Antibody substitutions against a Bowmanella carrier domain

The binder covers a largely hydrophobic helical surface and the neighboring loops of a carrier domain-containing protein from Bowmanella. All structures and binding effects here are computed, and none has been measured.

Target: MDIQTKLTELLSNVLSRPATDFNADTRLLGEMPDFDSMALMLLLTEVSQSFSLEVQDAGFDSETFYSVATLTDFIKKAKANA

Starting antibody Fv: VH: QVQLVQSGAEVKKPGASVKVSCKASGYTFTDYTINWVRQAPGQGLEWIGVIFPEFNFTWLDQKFKDRVTITVDKSTSTAYMELSSLRSEDTAVYYCARYDAEEPKLDYWGQGTLVTVSS VL: EIVLTQSPATLSLSPGERATLSCRASESLTDDDYKYLNWFQQKPGQPPKLLIHAASTLESGVPSRFSGSGSGTDFTLTISSLEPEDFAVYFCQQAKGIRLTFGGGTKVEIK

Folding the sequences together gives this model.
Amino acid sequence: MDIQTKLTELLSNVLSRPATDFNADTRLLGEMPDFDSMALMLLLTEVSQSFSLEVQDAGFDSETFYSVATLTDFIKKAKANA
Amino acid sequence: QVQLVQSGAEVKKPGASVKVSCKASGYTFTDYTINWVRQAPGQGLEWIGVIFPEFNFTWLDQKFKDRVTITVDKSTSTAYMELSSLRSEDTAVYYCARYDAEEPKLDYWGQGTLVTVSS
Amino acid sequence: EIVLTQSPATLSLSPGERATLSCRASESLTDDDYKYLNWFQQKPGQPPKLLIHAASTLESGVPSRFSGSGSGTDFTLTISSLEPEDFAVYFCQQAKGIRLTFGGGTKVEIK
């Protein structure tokens, strides 16, 4: 299962939305109302567990949560550097 | 007893930087976010940004993106906000506040830190 | 960005009178029956104090003379009978999403 597909499943579970709500261009932080502080905390916990990552060490920037695509790229980079 | 204790008042000249601390106690520091808010004299409240201590993730209002750095020290349960390139309009009381994401509320506030920027 | 507009800017009232404060949002703050609107009281030289969250839920220790109501874009804070300690500035605040924004405030002052 590729990284974007796995991330989409995590987003679907955390936000209680169907997976079809999410594609690479779907905007997240600052655009999607239910992508709030709780959702972000839960998502990062799930990403850490599902991808076996220490996300606190991975180096977030202002674009990390912009879209599904940018978050997918963040995860790819974090895995490559692990 | 949840408590947020901020550093003392600062007087700065234009172009300088200021770093305000916010020491949290009485709760699990990583379970809540810390938000920074300022209030110019006689004015309303202006949101600056948030830090998620567990993940070391920050998100700032666009107005402050280039001048503010928010950090945490998990070992001392302390948040910091640094504002650079100070101008006279940055004169304000700066607050830290704890955010309960489960009940979407800013429930505990620091006492405030007055930063005065004057020539 | 969600803009909150409070009215009136100032209420000049006497102790014992009813105060009604309005907060209007630029977009709905109601999602799945949850109302992302909070109310704060602020006295001079003090930080804001949370009074109400979720539009109508009183915080512990807040007197029952305070109540909140509303949904969608229109919210109201009511103080049923003003006490001397209630003369302060009141702010609404939205918590829909990660960005938090505040209304400009309503000053309740003694007539």

Numbering is sequential along each chain. Antibody residues are marked heavy or light. Each mutant is built from, and compared with, the best design so far, called the reference.

1. Q: In CDR-H2, heavy F55 packs against target M41, L44 and V55, while heavy E54 grazes target Q56. What does heavy E54Q+F55Y do? A: Predicted affinity falls sharply, and no reliable pose emerges. Tyrosine's hydroxyl may be costly to bury among nonpolar side chains, though the lost charge could also matter.

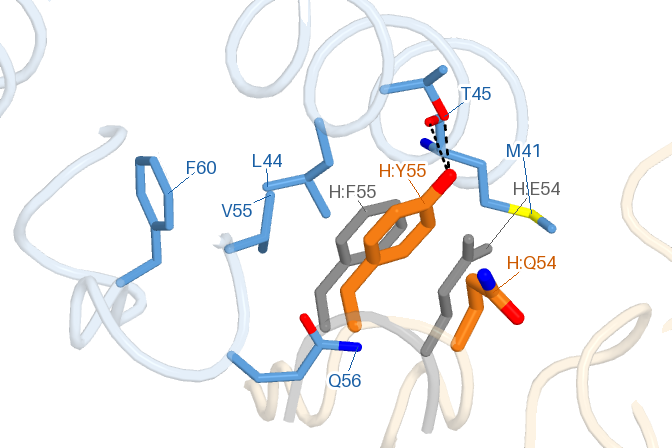
Heavy E54Q+F55Y near target M41, L44, V55 and Q56, with old side chains gray, new ones orange and target residues blue. Throughout, dashed lines are the polar contacts of just the one model drawn; the text follows the consensus of the predictions, so the two can differ.

2. Q: Heavy Y99 in CDR-H3 rests on target S37, and light D31 in CDR-L1 has no steady contact. How does heavy Y99L + light D31L fare? A: Predicted affinity is lower. Light L31 reaches target P33 and D34, but heavy L99 only brushes S37. CDR-H2 gains target Q56, D61 and S62 while losing L29. Removing the ring may cost more than the new contacts repay.

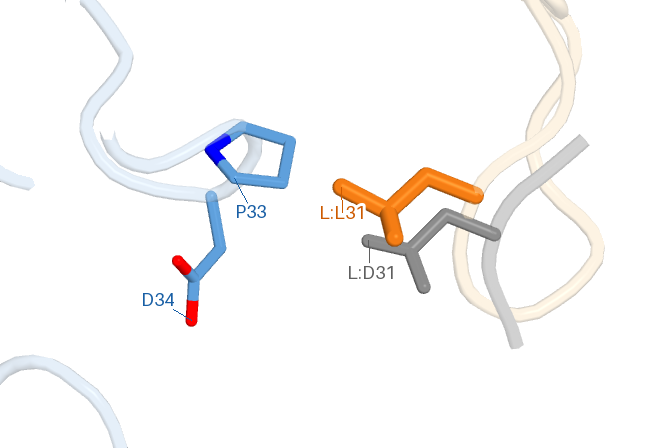
Light D31L beside target P33 and D34.

3. Q: Heavy F57 in CDR-H2 sits against target L29, L40, F60 and F65, and heavy Y32 in CDR-H1 skims target M41. What follows from heavy Y32F+F57N? A: The pair is computed to be strongly unfavorable, leaving the pose uncertain. Small, polar asparagine probably cannot replace a ring in this hydrophobic cluster.

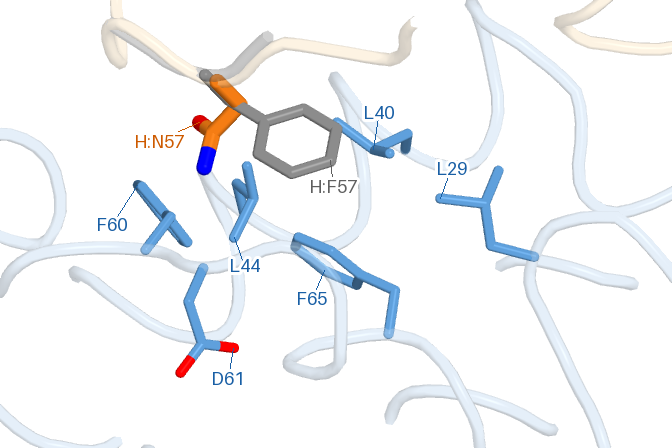
Heavy F57N, overlaid on the reference pose, near target L29, L40, F60 and F65.

4. Q: Heavy A101 in CDR-H3 touches target S37 and M38. In CDR-L3, light G97 grazes target P33 and D36, and light I98 contacts target L29, D36, S37 and L40. With heavy F57 changing too, how does heavy F57D+A101L + light G97A+I98S compare? A: It is far inferior by the score, with no dependable pose. Putting a charge into heavy F57's nonpolar site is a plausible cause, but four substitutions obscure the blame.

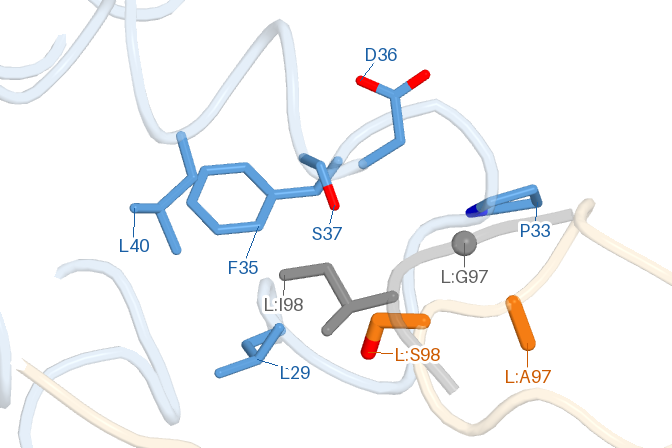
Light G97A+I98S, overlaid on the reference pose, near target L29, P33, D36 and L40.

5. Q: Heavy D31 in CDR-H1 lies at the edge of target M41, and heavy F57 occupies the cluster around target F60. What about heavy D31S+F57Y? A: Predicted affinity is much lower, and the model cannot place the antibody confidently. The ring survives, so the cluster may reject even an added hydroxyl, although heavy D31S could contribute.

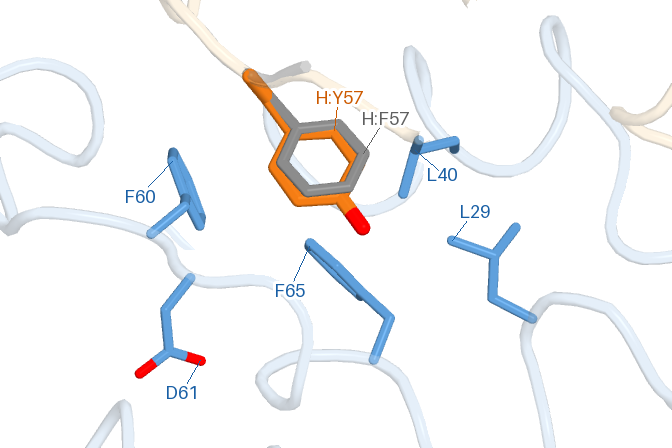
Heavy F57Y among target L29, L40, F60 and F65.

6. Q: Heavy E54 lies near target Q56, and heavy F55 covers target M41, L44 and V55. What happens with heavy E54D+F55Y? A: Predicted affinity falls steeply, without a settled pose. The negative charge is preserved this time, which points toward the tyrosine.

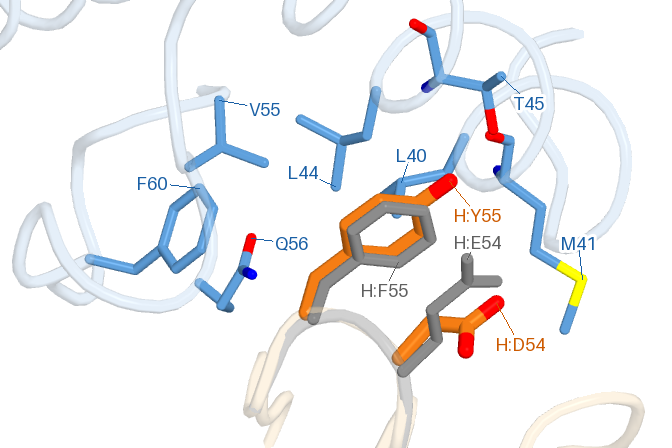
Heavy E54D+F55Y, overlaid on the reference pose, near target M41, L44, V55 and Q56.

7. Q: Heavy W59 in CDR-H2 lies on target L29 and G30, and heavy F55 on the helical patch. How does heavy F55Y+W59F do? A: It is computed to be very unfavorable, and its placement is unreliable. Heavy F55Y has now fared badly with three different partners, suggesting that this site needs a fully nonpolar side chain. The smaller ring's own effect is unknown.

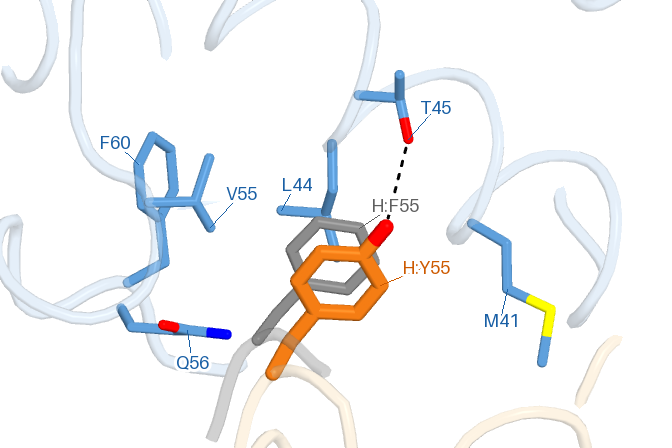
Heavy F55Y beside target M41, L44 and V55.

8. Q: Heavy F52 in CDR-H2 contacts target S37, L40 and M41, while heavy A101 meets target S37 and M38. What comes of heavy F52L+A101H? A: Predicted affinity is essentially unchanged, so the reference stays. Heavy L52 keeps all three partners. Heavy H101 touches M38 and hydrogen-bonds to target D36, and heavy T33 hydrogen-bonds to S37. However, heavy Y99, heavy E102 and light I98 lose S37, M38 and L40, respectively. Gains and losses may cancel.

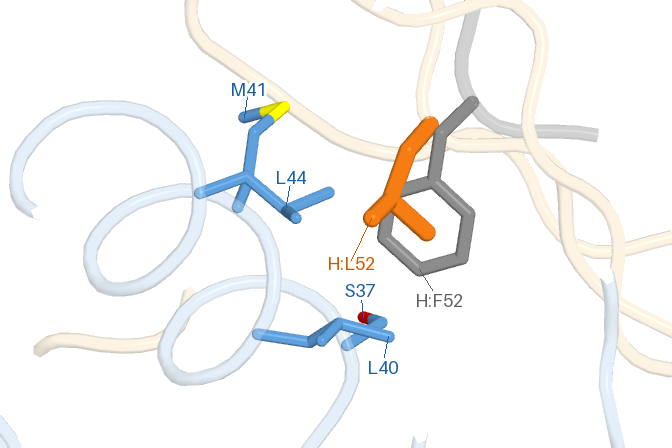
Heavy F52L against target S37, L40 and M41.

9. Q: Heavy F52 and Y99 both touch target S37, with F52 also on target L40 and M41. What is the effect of heavy F52Y+Y99F? A: The mutant is markedly inferior by the score and lacks a trustworthy pose. Heavy position 52 may accept leucine yet reject a hydroxyl, or heavy Y99 may need its own.

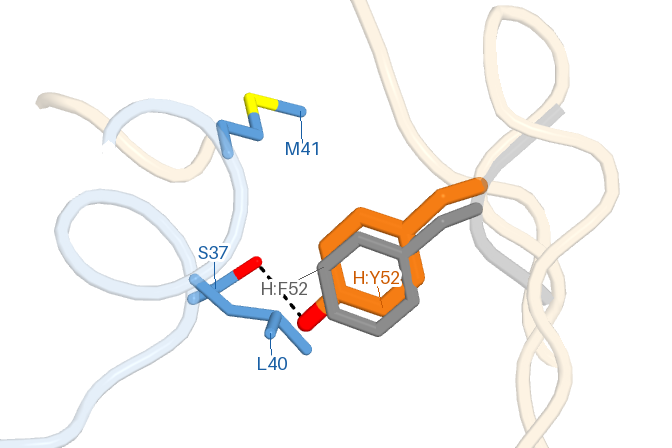
Heavy F52Y near target S37, L40 and M41.

10. Q: Light D31 and A95 have no steady contacts, light K96 grazes target P33, and light I98 spans target L29, D36, S37 and L40. How does light D31L+A95N+K96L+I98V fare? A: Predicted affinity rises, making this the new reference. Both leucines pack against P33, light L31 also meets target D34, and light G97 gains a backbone-to-backbone hydrogen bond with P33. Light V98 keeps only L29 and D36, while light N95 makes no lasting contact. Nonpolar cover for the proline probably helps, though no substitution is isolated.

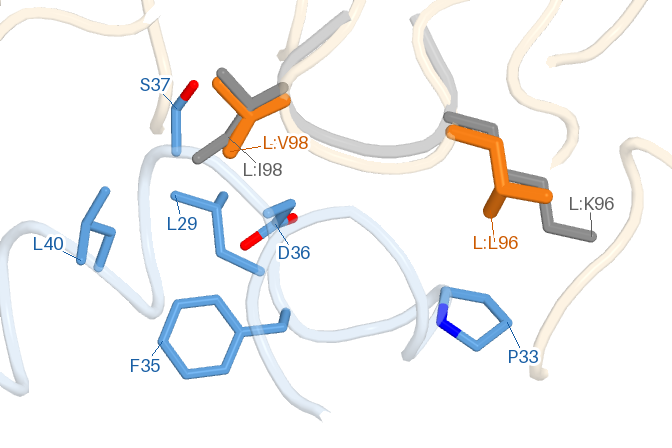
Light K96L+I98V near target L29, P33 and D36.

11. Q: In CDR-L1, light D32 has no stable partner and light Y36 only brushes target D36. What does light D32N+Y36R do? A: The pair is computed to be favorable and joins the reference. Light R36 forms a salt bridge with target D36, the likeliest source of the gain. Light N32 makes no steady contact, but shedding a negative charge might also suit this acidic loop.

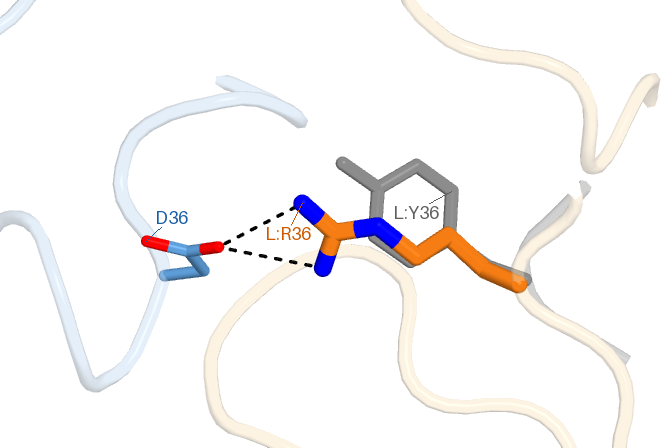
Light Y36R beside target D36.

12. Q: Heavy F52 covers target S37, L40 and M41. Heavy F57 now touches target D61 and S62 besides its hydrophobic cluster. How does heavy F52S+F57L compare? A: Predicted affinity is far lower, with no convincing pose. Removing both rings probably leaves too little nonpolar bulk around their shared partner, L40.

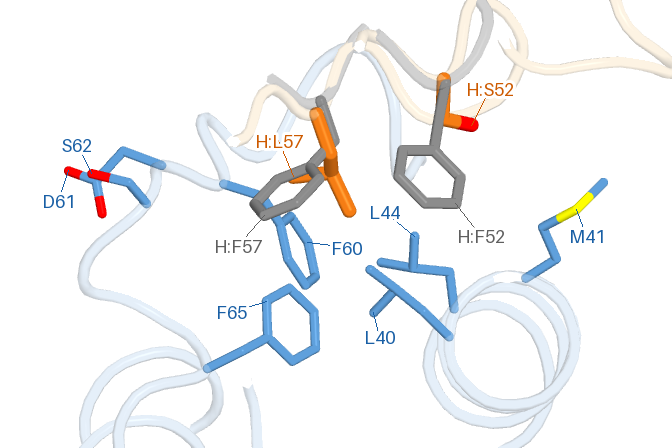
Heavy F52S+F57L, overlaid on the reference pose, near target L40, M41, F60 and F65.

13. Q: Heavy F57 contacts target L29, L40 and the F60–F65 stretch, and light L96 rests on target P33. What about heavy F57I + light L96F? A: Predicted affinity falls a long way. Heavy I57 gains target L44 but loses L29, L40 and S62. Light F96 retains P33, which light L31 loses. Hydrophobicity alone seems insufficient at heavy position 57, though the larger light-chain residue may share the blame.

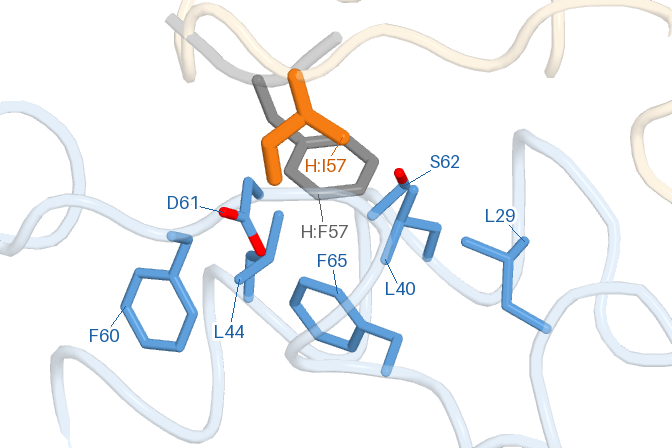
Heavy F57I among target L29, L40, L44, F60 and F65.

14. Q: Heavy Y99 touches target S37, and light V98 meets target L29 and D36. What results from heavy Y99R + light V98I? A: It is far inferior by the score. Heavy R99 merely grazes D36 and S37, and light I98 holds only L29. Heavy A101 loses S37, and heavy E102 loses target M38. Tyrosine may help seat CDR-H3, since all three of its replacements appear in mutants with lower predicted affinity.

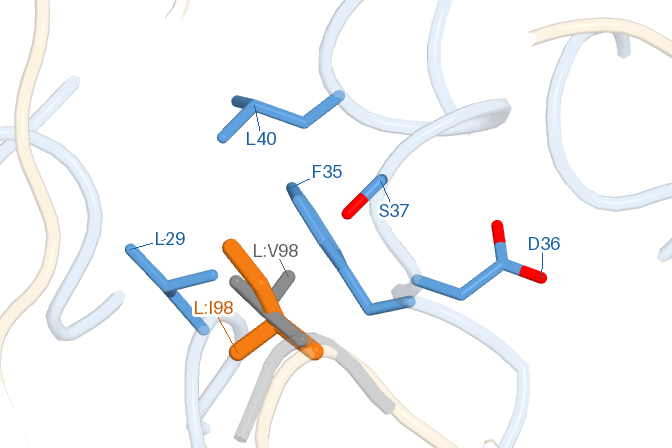
Light V98I near target L29 and D36.

15. Q: Heavy E54 skims target Q56, and heavy A101 touches target S37 and M38. How does heavy E54R+A101L fare? A: Predicted affinity is higher, and both substitutions are kept. Both new side chains pack against target M41, with heavy L101 retaining its earlier partners. Heavy F55 gains target T45, while CDR-H2 loses target D61 and S62. Fuller burial of the methionine may explain the gain, and heavy A101L now looks an unlikely culprit in mutant 4.

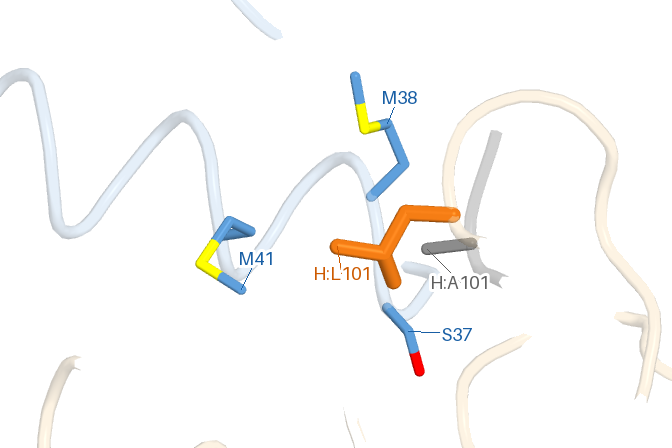
Heavy A101L against target S37, M38 and M41.

The best design is mutant 15, carrying heavy E54R+A101L and light D31L+D32N+Y36R+A95N+K96L+I98V. Its modelled interface is confident, and its predicted affinity is much higher than the starting antibody's.

Final Fv: VH: QVQLVQSGAEVKKPGASVKVSCKASGYTFTDYTINWVRQAPGQGLEWIGVIFPRFNFTWLDQKFKDRVTITVDKSTSTAYMELSSLRSEDTAVYYCARYDLEEPKLDYWGQGTLVTVSS VL: EIVLTQSPATLSLSPGERATLSCRASESLTLNDYKRLNWFQQKPGQPPKLLIHAASTLESGVPSRFSGSGSGTDFTLTISSLEPEDFAVYFCQQNLGVRLTFGGGTKVEIK

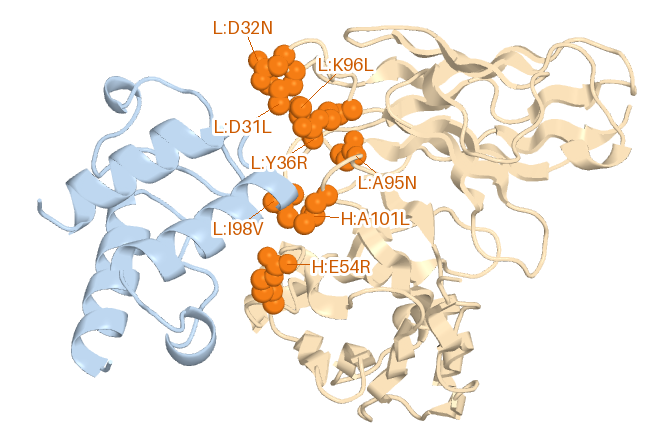
The final complex, with the target pale blue, the antibody pale orange and side chains that differ from the start as orange spheres.

For this target, the predictions favor a nonpolar CDR-H2 core: heavy F57 against target L29, L40, F60 and F65, heavy F55 against target M41, L44 and V55, and phenylalanine, or possibly leucine, at heavy position 52. They support retaining heavy W59 on target L29 and G30, and heavy Y99 on target S37.

Around that core, they favor long side chains reaching target M41 from heavy positions 54 and 101, leucines at light 31 and 96 over target P33, valine at light 98, and arginine at light 36 opposite target D36. They argue against polar groups, even tyrosine's hydroxyl, at heavy 52, 55 and 57, and against aliphatic replacements for heavy F57. Because every mutant combines substitutions, these individual preferences remain inferences.